# Point mutations in a minibinder against a YbaK-family protein

The target is a YbaK/aminoacyl-tRNA synthetase-associated domain-containing protein: MTMNLKKFLEENKIWHRFITKSRESGHTLESAELAGLDANRLAKSLVLLDEEKNAYLVIIPGPCKMNFEKARKGFGVKKLHLAPFEETKNYSGYEPGETPPIHHLVPMRTGLDKRFLQYETMYGGGGDKSLVVELKVADVVRLNKAIVSDFCSDS

The starting binder is an 80-residue helical miniprotein: MKALIDDTNDFMEELEALGYDGAPDRTEAEIERTIARLERAVARADPGDDPEDVEEAREMLRSLKGFLAEVRRRRRARRQ

A model of the two together, with the target as the first chain:
């Protein structure tokens, strides 16, 4: 199955802006540099699994580290771990480092880190190593039916 | 065991951000060292270790080995 983020955004009339990196990168922090963006507004979208292989998505700022205990509490589950790298595309539809904050192959219970609420828009993977997408934070919450909470380590 | 799992989670989050094509040569060595640490920890596990942590460590091992294999596969393909 091939995902087409641009087509989805256009067909559903979702406000967006694609930003081309100076070169290809899967790195969230490097992507911010290559696109000339504030890394705090650039999202990492991470696929997590529980013990029954139910999938969850957590969207956090590039500079922060995910706090797995906060994620478990936010979703009301006992255990969560990063999806195995070879399985990530089966849930998101994208390879590691390319996952956009919306429009995924499999519906997933989604959490958005509260730090994004200070902004009107945020950035994320554009579905391609050469692209970043800018989206309204409100649309990311709405389209994912996301819970908004603290998902980041305090360091 | 728990500290190793926490450190490994942080490293795997970094690998996720790097992707298969963004892993430089030094990252391969870091993956190998992390695998060795996890293998040693699993081999030394005792009844005092939480069985769920031991199983999580085994799952991390499988995932890291798969990531390393894919990085190496892509590197070989680029040389051809």

The site combines hydrophobic residues of the target, including Leu46, Phe68, Pro84, Phe85 and Pro96, with exposed loop backbone and the lysines at 44, 65, 79 and 129. The binder approaches with helix 1, the loop after it, and helix 3. All structures and binding effects described here are computed, and none is measured.

## Serine in place of Asp21

Once serine replaces the binder's Asp21, the predicted interaction with the target is preserved. The aspartate, in the loop after helix 1, forms a salt bridge with target Lys129, whereas serine hardly reaches it. This ion pair appears to be worth little, as is common for those exposed to water. Asp21 stays.

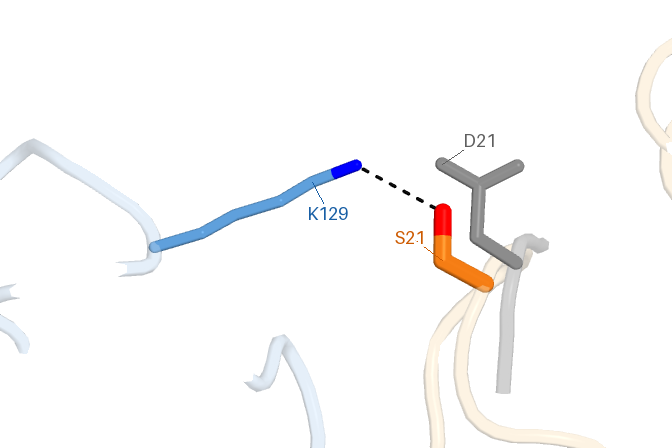
Serine in place of Asp21 near target Lys129, with the old side chain gray, the new one orange and target residues blue. Dashes in these pictures mark polar contacts in a single prediction; the text counts only contacts that most of the models share.

## Serine in place of Leu18

The predicted verdict on serine in place of Leu18 is much weaker binding. Leucine, at the end of helix 1, rests against target His27, and the variant has no reliably modelled binding mode. A small polar residue gives up hydrophobic surface that may support either the interface or the binder's own fold.

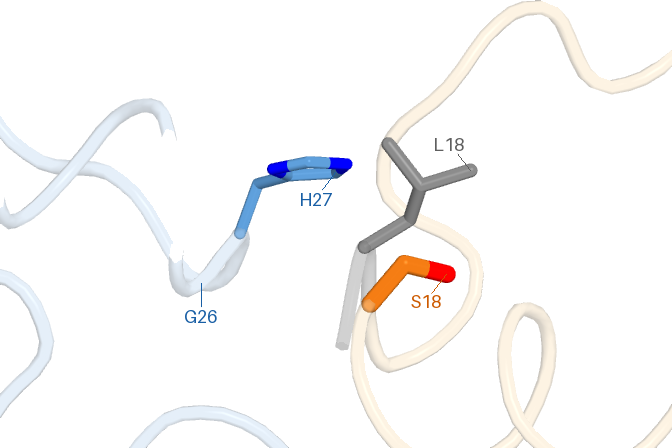
Serine in place of Leu18, with target Gly26 and His27.

## Tryptophan in place of Leu15

Introduced into helix 1, tryptophan in place of Leu15 gives a severely compromised predicted affinity. Leucine lies against target Phe85, as do the binder's Met12 and Phe67. With tryptophan, no convincing complex emerges, perhaps because the indole is too large for this cluster.

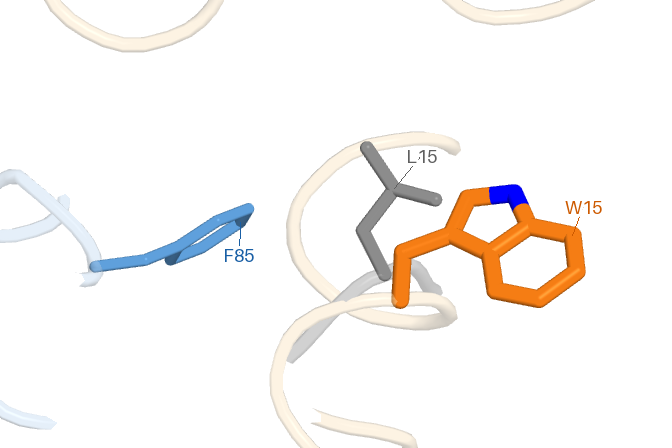
Tryptophan in place of Leu15, with target Phe85.

## Threonine in place of Ser63

With threonine in place of Ser63, the modelled interaction is undermined. From helix 3, serine touches target Pro84 and hydrogen-bonds to the backbone of Phe85. Threonine touches both residues but loses the bond. Its branching methyl group may keep the hydroxyl from the required orientation.

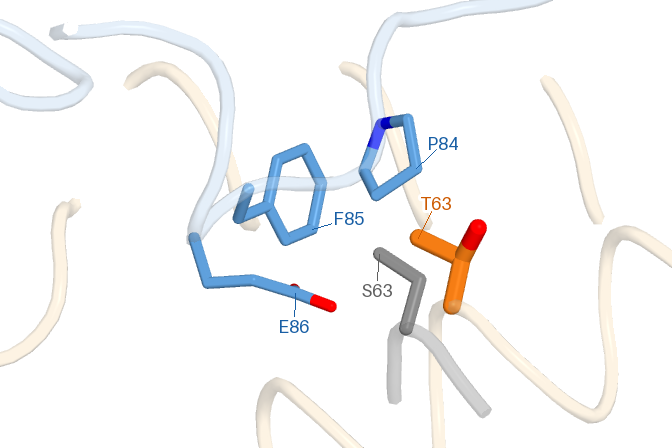
Threonine in place of Ser63, with target Pro84, Phe85 and Glu86.

## Serine in place of Gly19

For serine in place of Gly19, the computed verdict is weaker binding. Glycine only grazes target Pro96, while serine meets Lys129, so the contacts do not explain the decline. The turn out of helix 1 may need a backbone conformation that glycine adopts more easily.

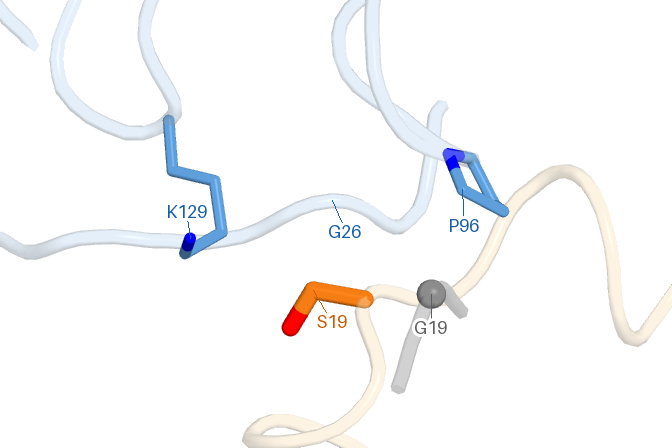
Serine in place of Gly19, with target Gly26, Pro96 and Lys129.

## Aspartate in place of Glu13

Aspartate in place of Glu13 gives a sharply reduced predicted affinity. Glutamate reaches from helix 1 to lie against target Leu46, Lys65 and Met66, hydrogen-bonds to the Met66 backbone, and pairs with Lys44. Aspartate, one methylene shorter, keeps only the salt bridge. Reach therefore seems more important here than charge.

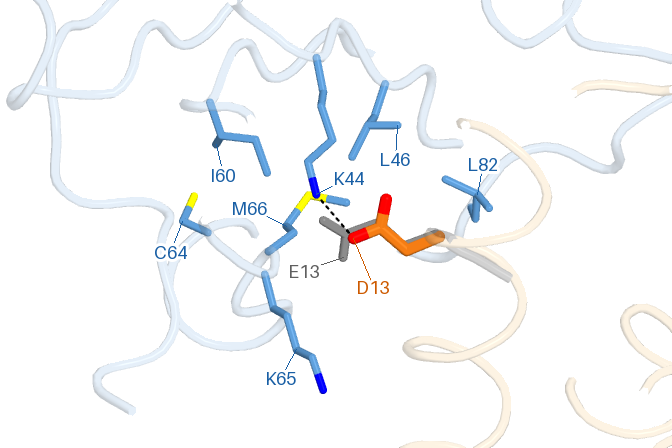
Aspartate in place of Glu13, with target residues including Lys44, Leu46, Lys65 and Met66.

## Lysine in place of Glu13

Once lysine replaces Glu13, the predicted interaction is badly undermined. The glutamate's contacts give way to a complex that cannot be modelled with confidence. Lysine has length, but it cannot accept a hydrogen bond, and its positive charge would probably be unwelcome near target Lys44 and Lys65.

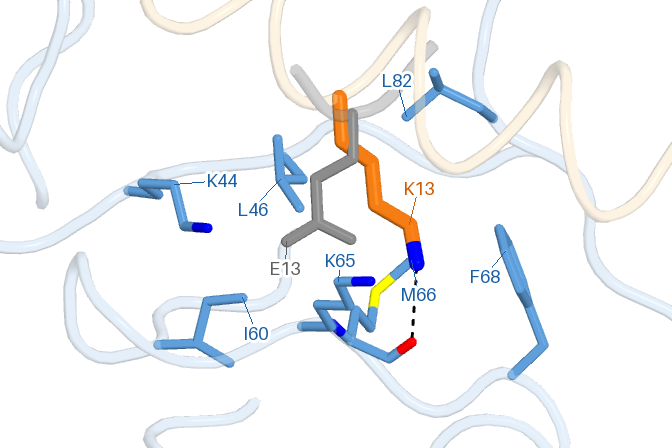
Lysine in place of Glu13, with target residues including Lys44, Leu46, Lys65 and Met66.

## Glutamine in place of Glu13

The predicted verdict on glutamine in place of Glu13 is improved binding. Glutamine gives up the Lys44 salt bridge and the Leu46 contact, but still lies against target Lys65 and Met66 and bonds to the Met66 backbone. A neutral amide plausibly offers the same reach at a lower cost of shedding water. This variant becomes the best design so far.

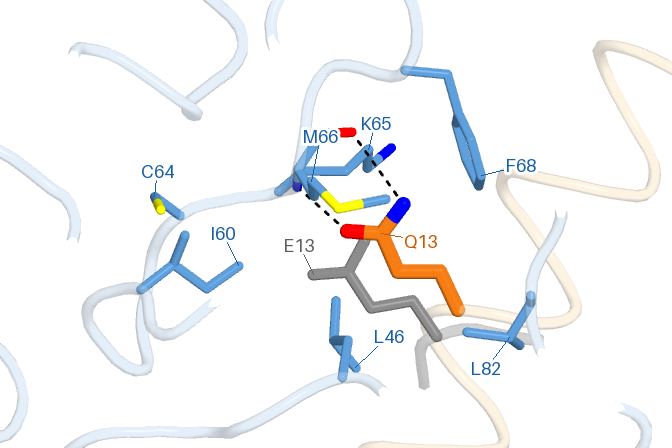
Glutamine in place of Glu13, with target residues including Leu46, Lys65 and Met66.

## Glutamate in place of Tyr20

Introduced into the binder's loop, glutamate in place of Tyr20 greatly compromises the predicted affinity. The tyrosine covers target Glu95 and Pro96. Glutamate loses these contacts and sets a negative charge beside Glu95, while the neighboring Asp21 loses its salt bridge to Lys129. Lost packing and repulsion probably both contribute.

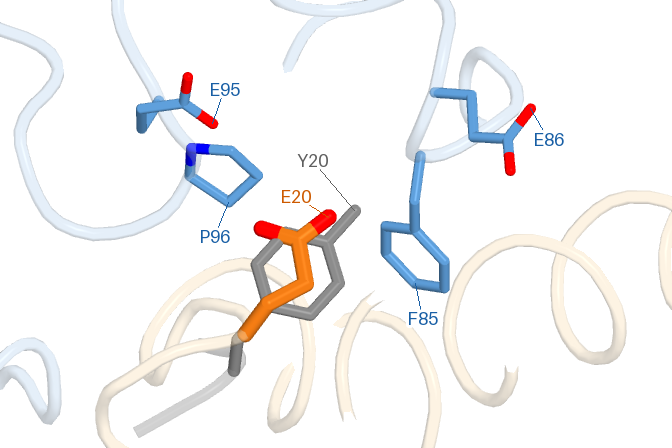
Glutamate in place of Tyr20, with target Phe85, Glu86, Glu95 and Pro96.

## Tyrosine in place of Leu15

With tyrosine in place of Leu15, the modelled interaction is weaker than in the best design so far. The ring still meets target Phe85, but the adjacent binder residue Glu16 loses contact with Pro96. A bulkier side chain may shift the seating of helix 1.

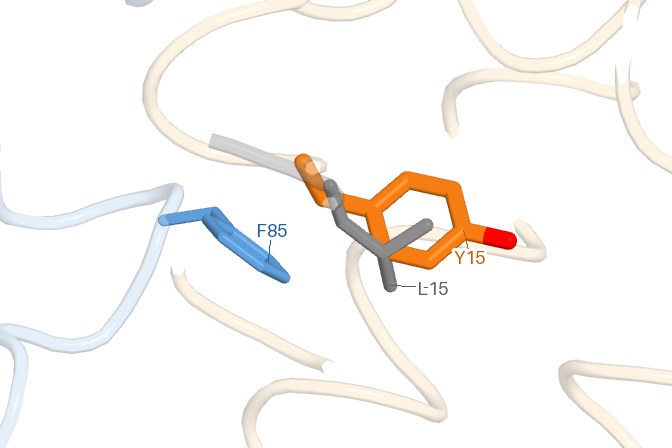
Tyrosine in place of Leu15, with target Phe85.

## Leucine in place of Glu16

For leucine in place of Glu16, the computed verdict is worsened binding. Glutamate, in helix 1, lies against target Leu46 and Pro96, and its backbone bonds to that of Gly97. Leucine keeps all this and adds Leu82 and Phe85, although the binder's Gln13 loses touch with Lys65. The contacts offer no clear explanation, and more hydrophobic contact need not mean a better fit.

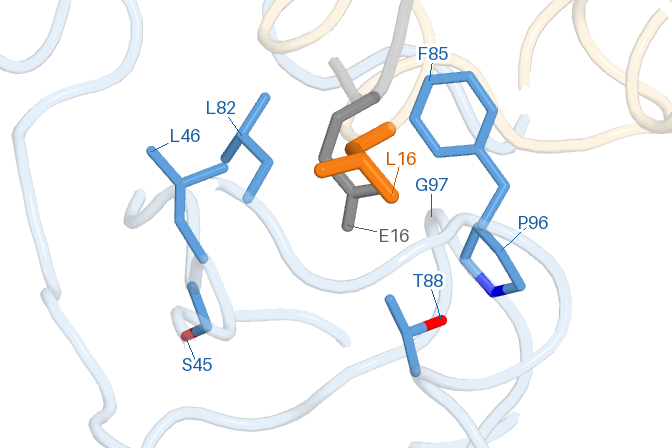
Leucine in place of Glu16, with target residues including Leu46, Leu82, Phe85, Pro96 and Gly97.

## Glycine in place of Ala17

Glycine in place of Ala17 leaves the predicted affinity about the same. This helix 1 alanine only brushes target residues 26 to 28, Lys44 and Gly97, and glycine still brushes residues 26 to 28. The methyl group seems to contribute little, and alanine is retained.

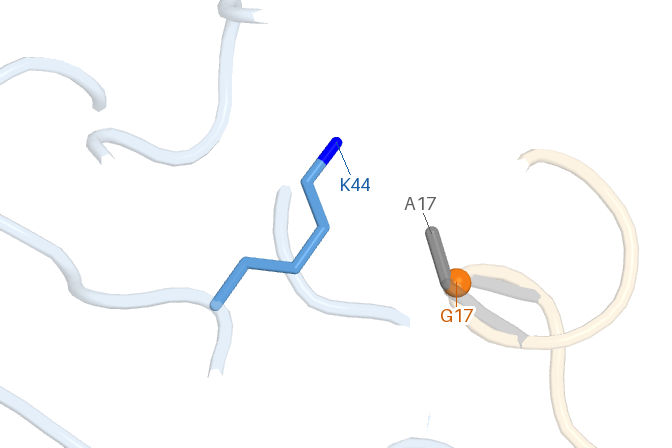
Glycine in place of Ala17, with target Lys44.

## Glutamine in place of Leu15

Once glutamine replaces Leu15, the predicted interaction is greatly weakened. Where leucine sits firmly against target Phe85, glutamine scarcely meets it. The two side chains are similar in size, which suggests that the position also needs to be nonpolar.

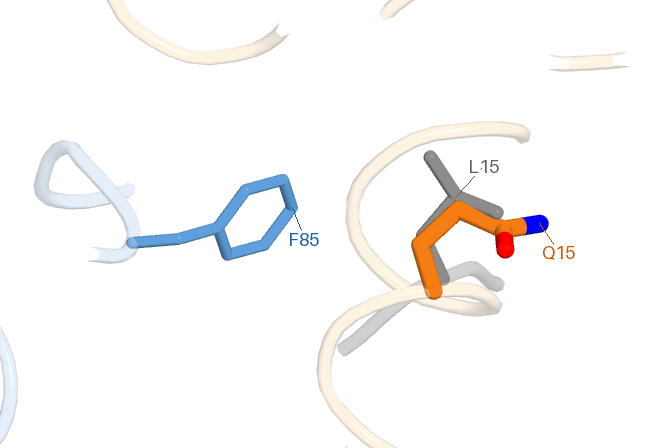
Glutamine in place of Leu15, with target Phe85.

## Aspartate in place of Ser63

The predicted verdict on aspartate in place of Ser63 is stronger binding. Aspartate keeps serine's contact with target Pro84 and its bond to the Phe85 backbone, and also presses against Phe85. Threonine made that extra contact but lost the bond, so the bond seems decisive, and a carboxylate is a good acceptor for a backbone NH. Asp63 joins Gln13 in the best design so far.

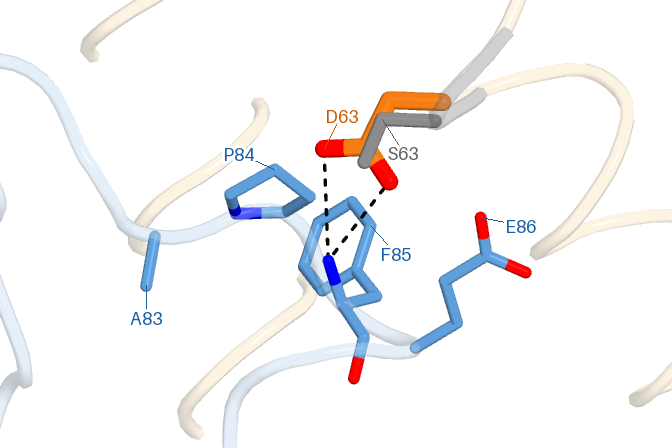
Aspartate in place of Ser63, with target Ala83, Pro84, Phe85 and Glu86.

## Phenylalanine in place of Leu15

Introduced into the binder, phenylalanine in place of Leu15 gives a much lower predicted affinity. Contact with target Phe85 persists, but the binder's Arg74 loses its salt bridge to Glu95. All three aromatic residues fare worse than leucine, pointing to a constraint on shape, although the contacts do not show why tyrosine suffers least.

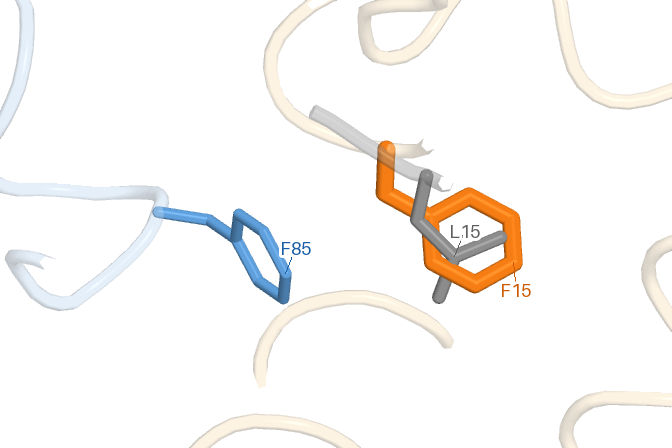
Phenylalanine in place of Leu15, with target Phe85.

## Tyrosine in place of Phe67

With tyrosine in place of Phe67, the modelled interaction is essentially preserved. Either ring leans from helix 3 onto target Phe85, and the added hydroxyl makes no evident new bond. The binder's Asp10 gains contact with Lys65, to no clear benefit. Phe67 stays.

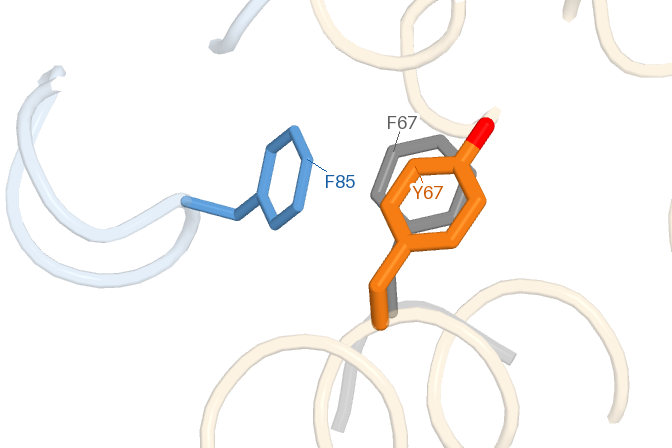
Tyrosine in place of Phe67, with target Phe85.

## Glutamate in place of Asp21

For glutamate in place of Asp21, the computed verdict is steady binding. The longer side chain still touches target Lys129, but loses both the salt bridge and an unfavorable closeness to Glu98. As with serine, the position appears tolerant, and the mutation is not kept.

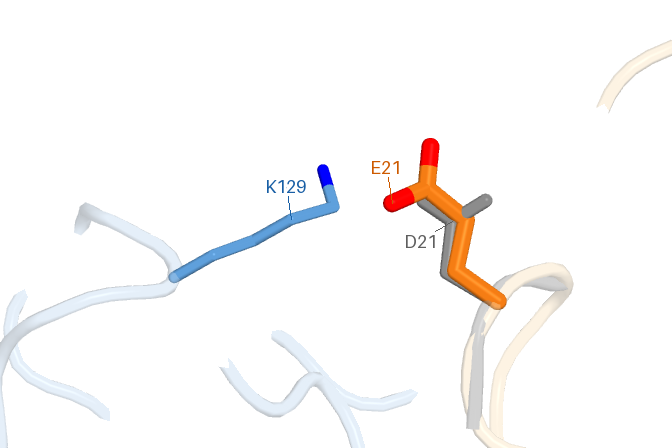
Glutamate in place of Asp21, with target Lys129.

## Aspartate in place of Glu14

Introduced into helix 1, aspartate in place of Glu14 improves the predicted affinity. Glutamate has no lasting contact with the target, whereas aspartate forms a salt bridge with Lys65. The binder's Asp10 also meets Lys65 and Gln13 reaches target Leu82, while Leu18 leaves His27. The shorter side chain may hold its charge in a better place and let the helix settle differently. The mutation is kept.

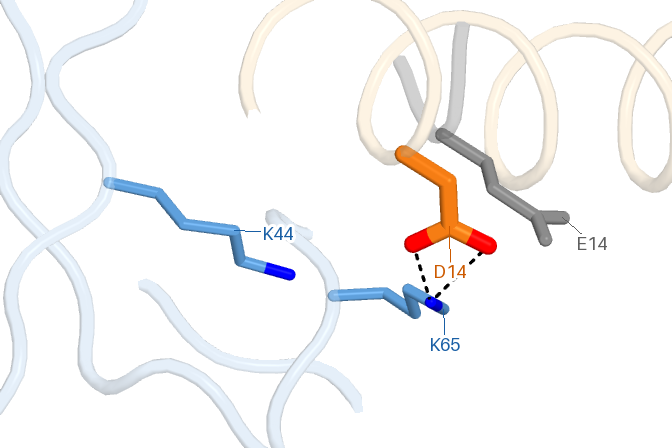
Aspartate in place of Glu14, with target Lys44 and Lys65.

## The resulting design

The best design overall carries Gln13, Asp14 and Asp63: MKALIDDTNDFMQDLEALGYDGAPDRTEAEIERTIARLERAVARADPGDDPEDVEEAREMLRDLKGFLAEVRRRRRARRQ

Its interface is modelled with confidence, and it is predicted to bind far better than the starting design.

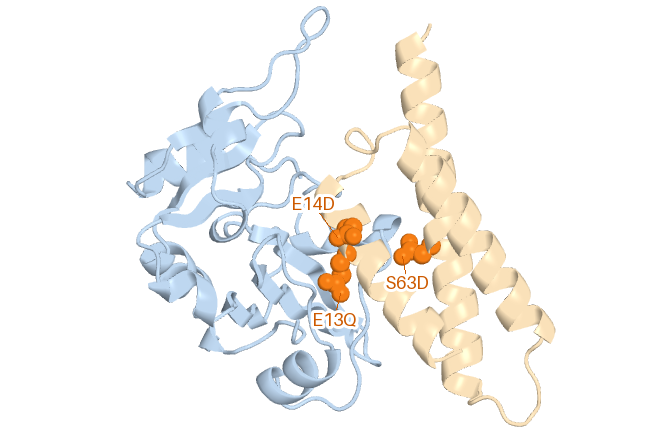
The whole final complex, with the target pale blue, the binder pale orange and the side chains that differ from the start as orange spheres.

## What this target wants from a binder

The predictions favor a nonpolar cluster around target Phe85, made by binder Met12, Leu15 and Phe67. Position 15 does best with leucine, while 67 accepts phenylalanine or tyrosine. They also favor side chains that bond to the target's backbone: a long, neutral glutamine at 13 for Met66, and an aspartate at 63 for Phe85. Aspartate at binder position 14 suits target Lys65, and tyrosine at 20 covers Pro96.

Binder Glu16, Leu18 and Gly19 are best retained, though each was tested against only one alternative, while positions 17 and 21 tolerate the changes tried. The predictions argue against aromatic or polar residues at 15, a shortened or positive side chain at 13, threonine at 63, and a negative charge at 20 beside target Glu95.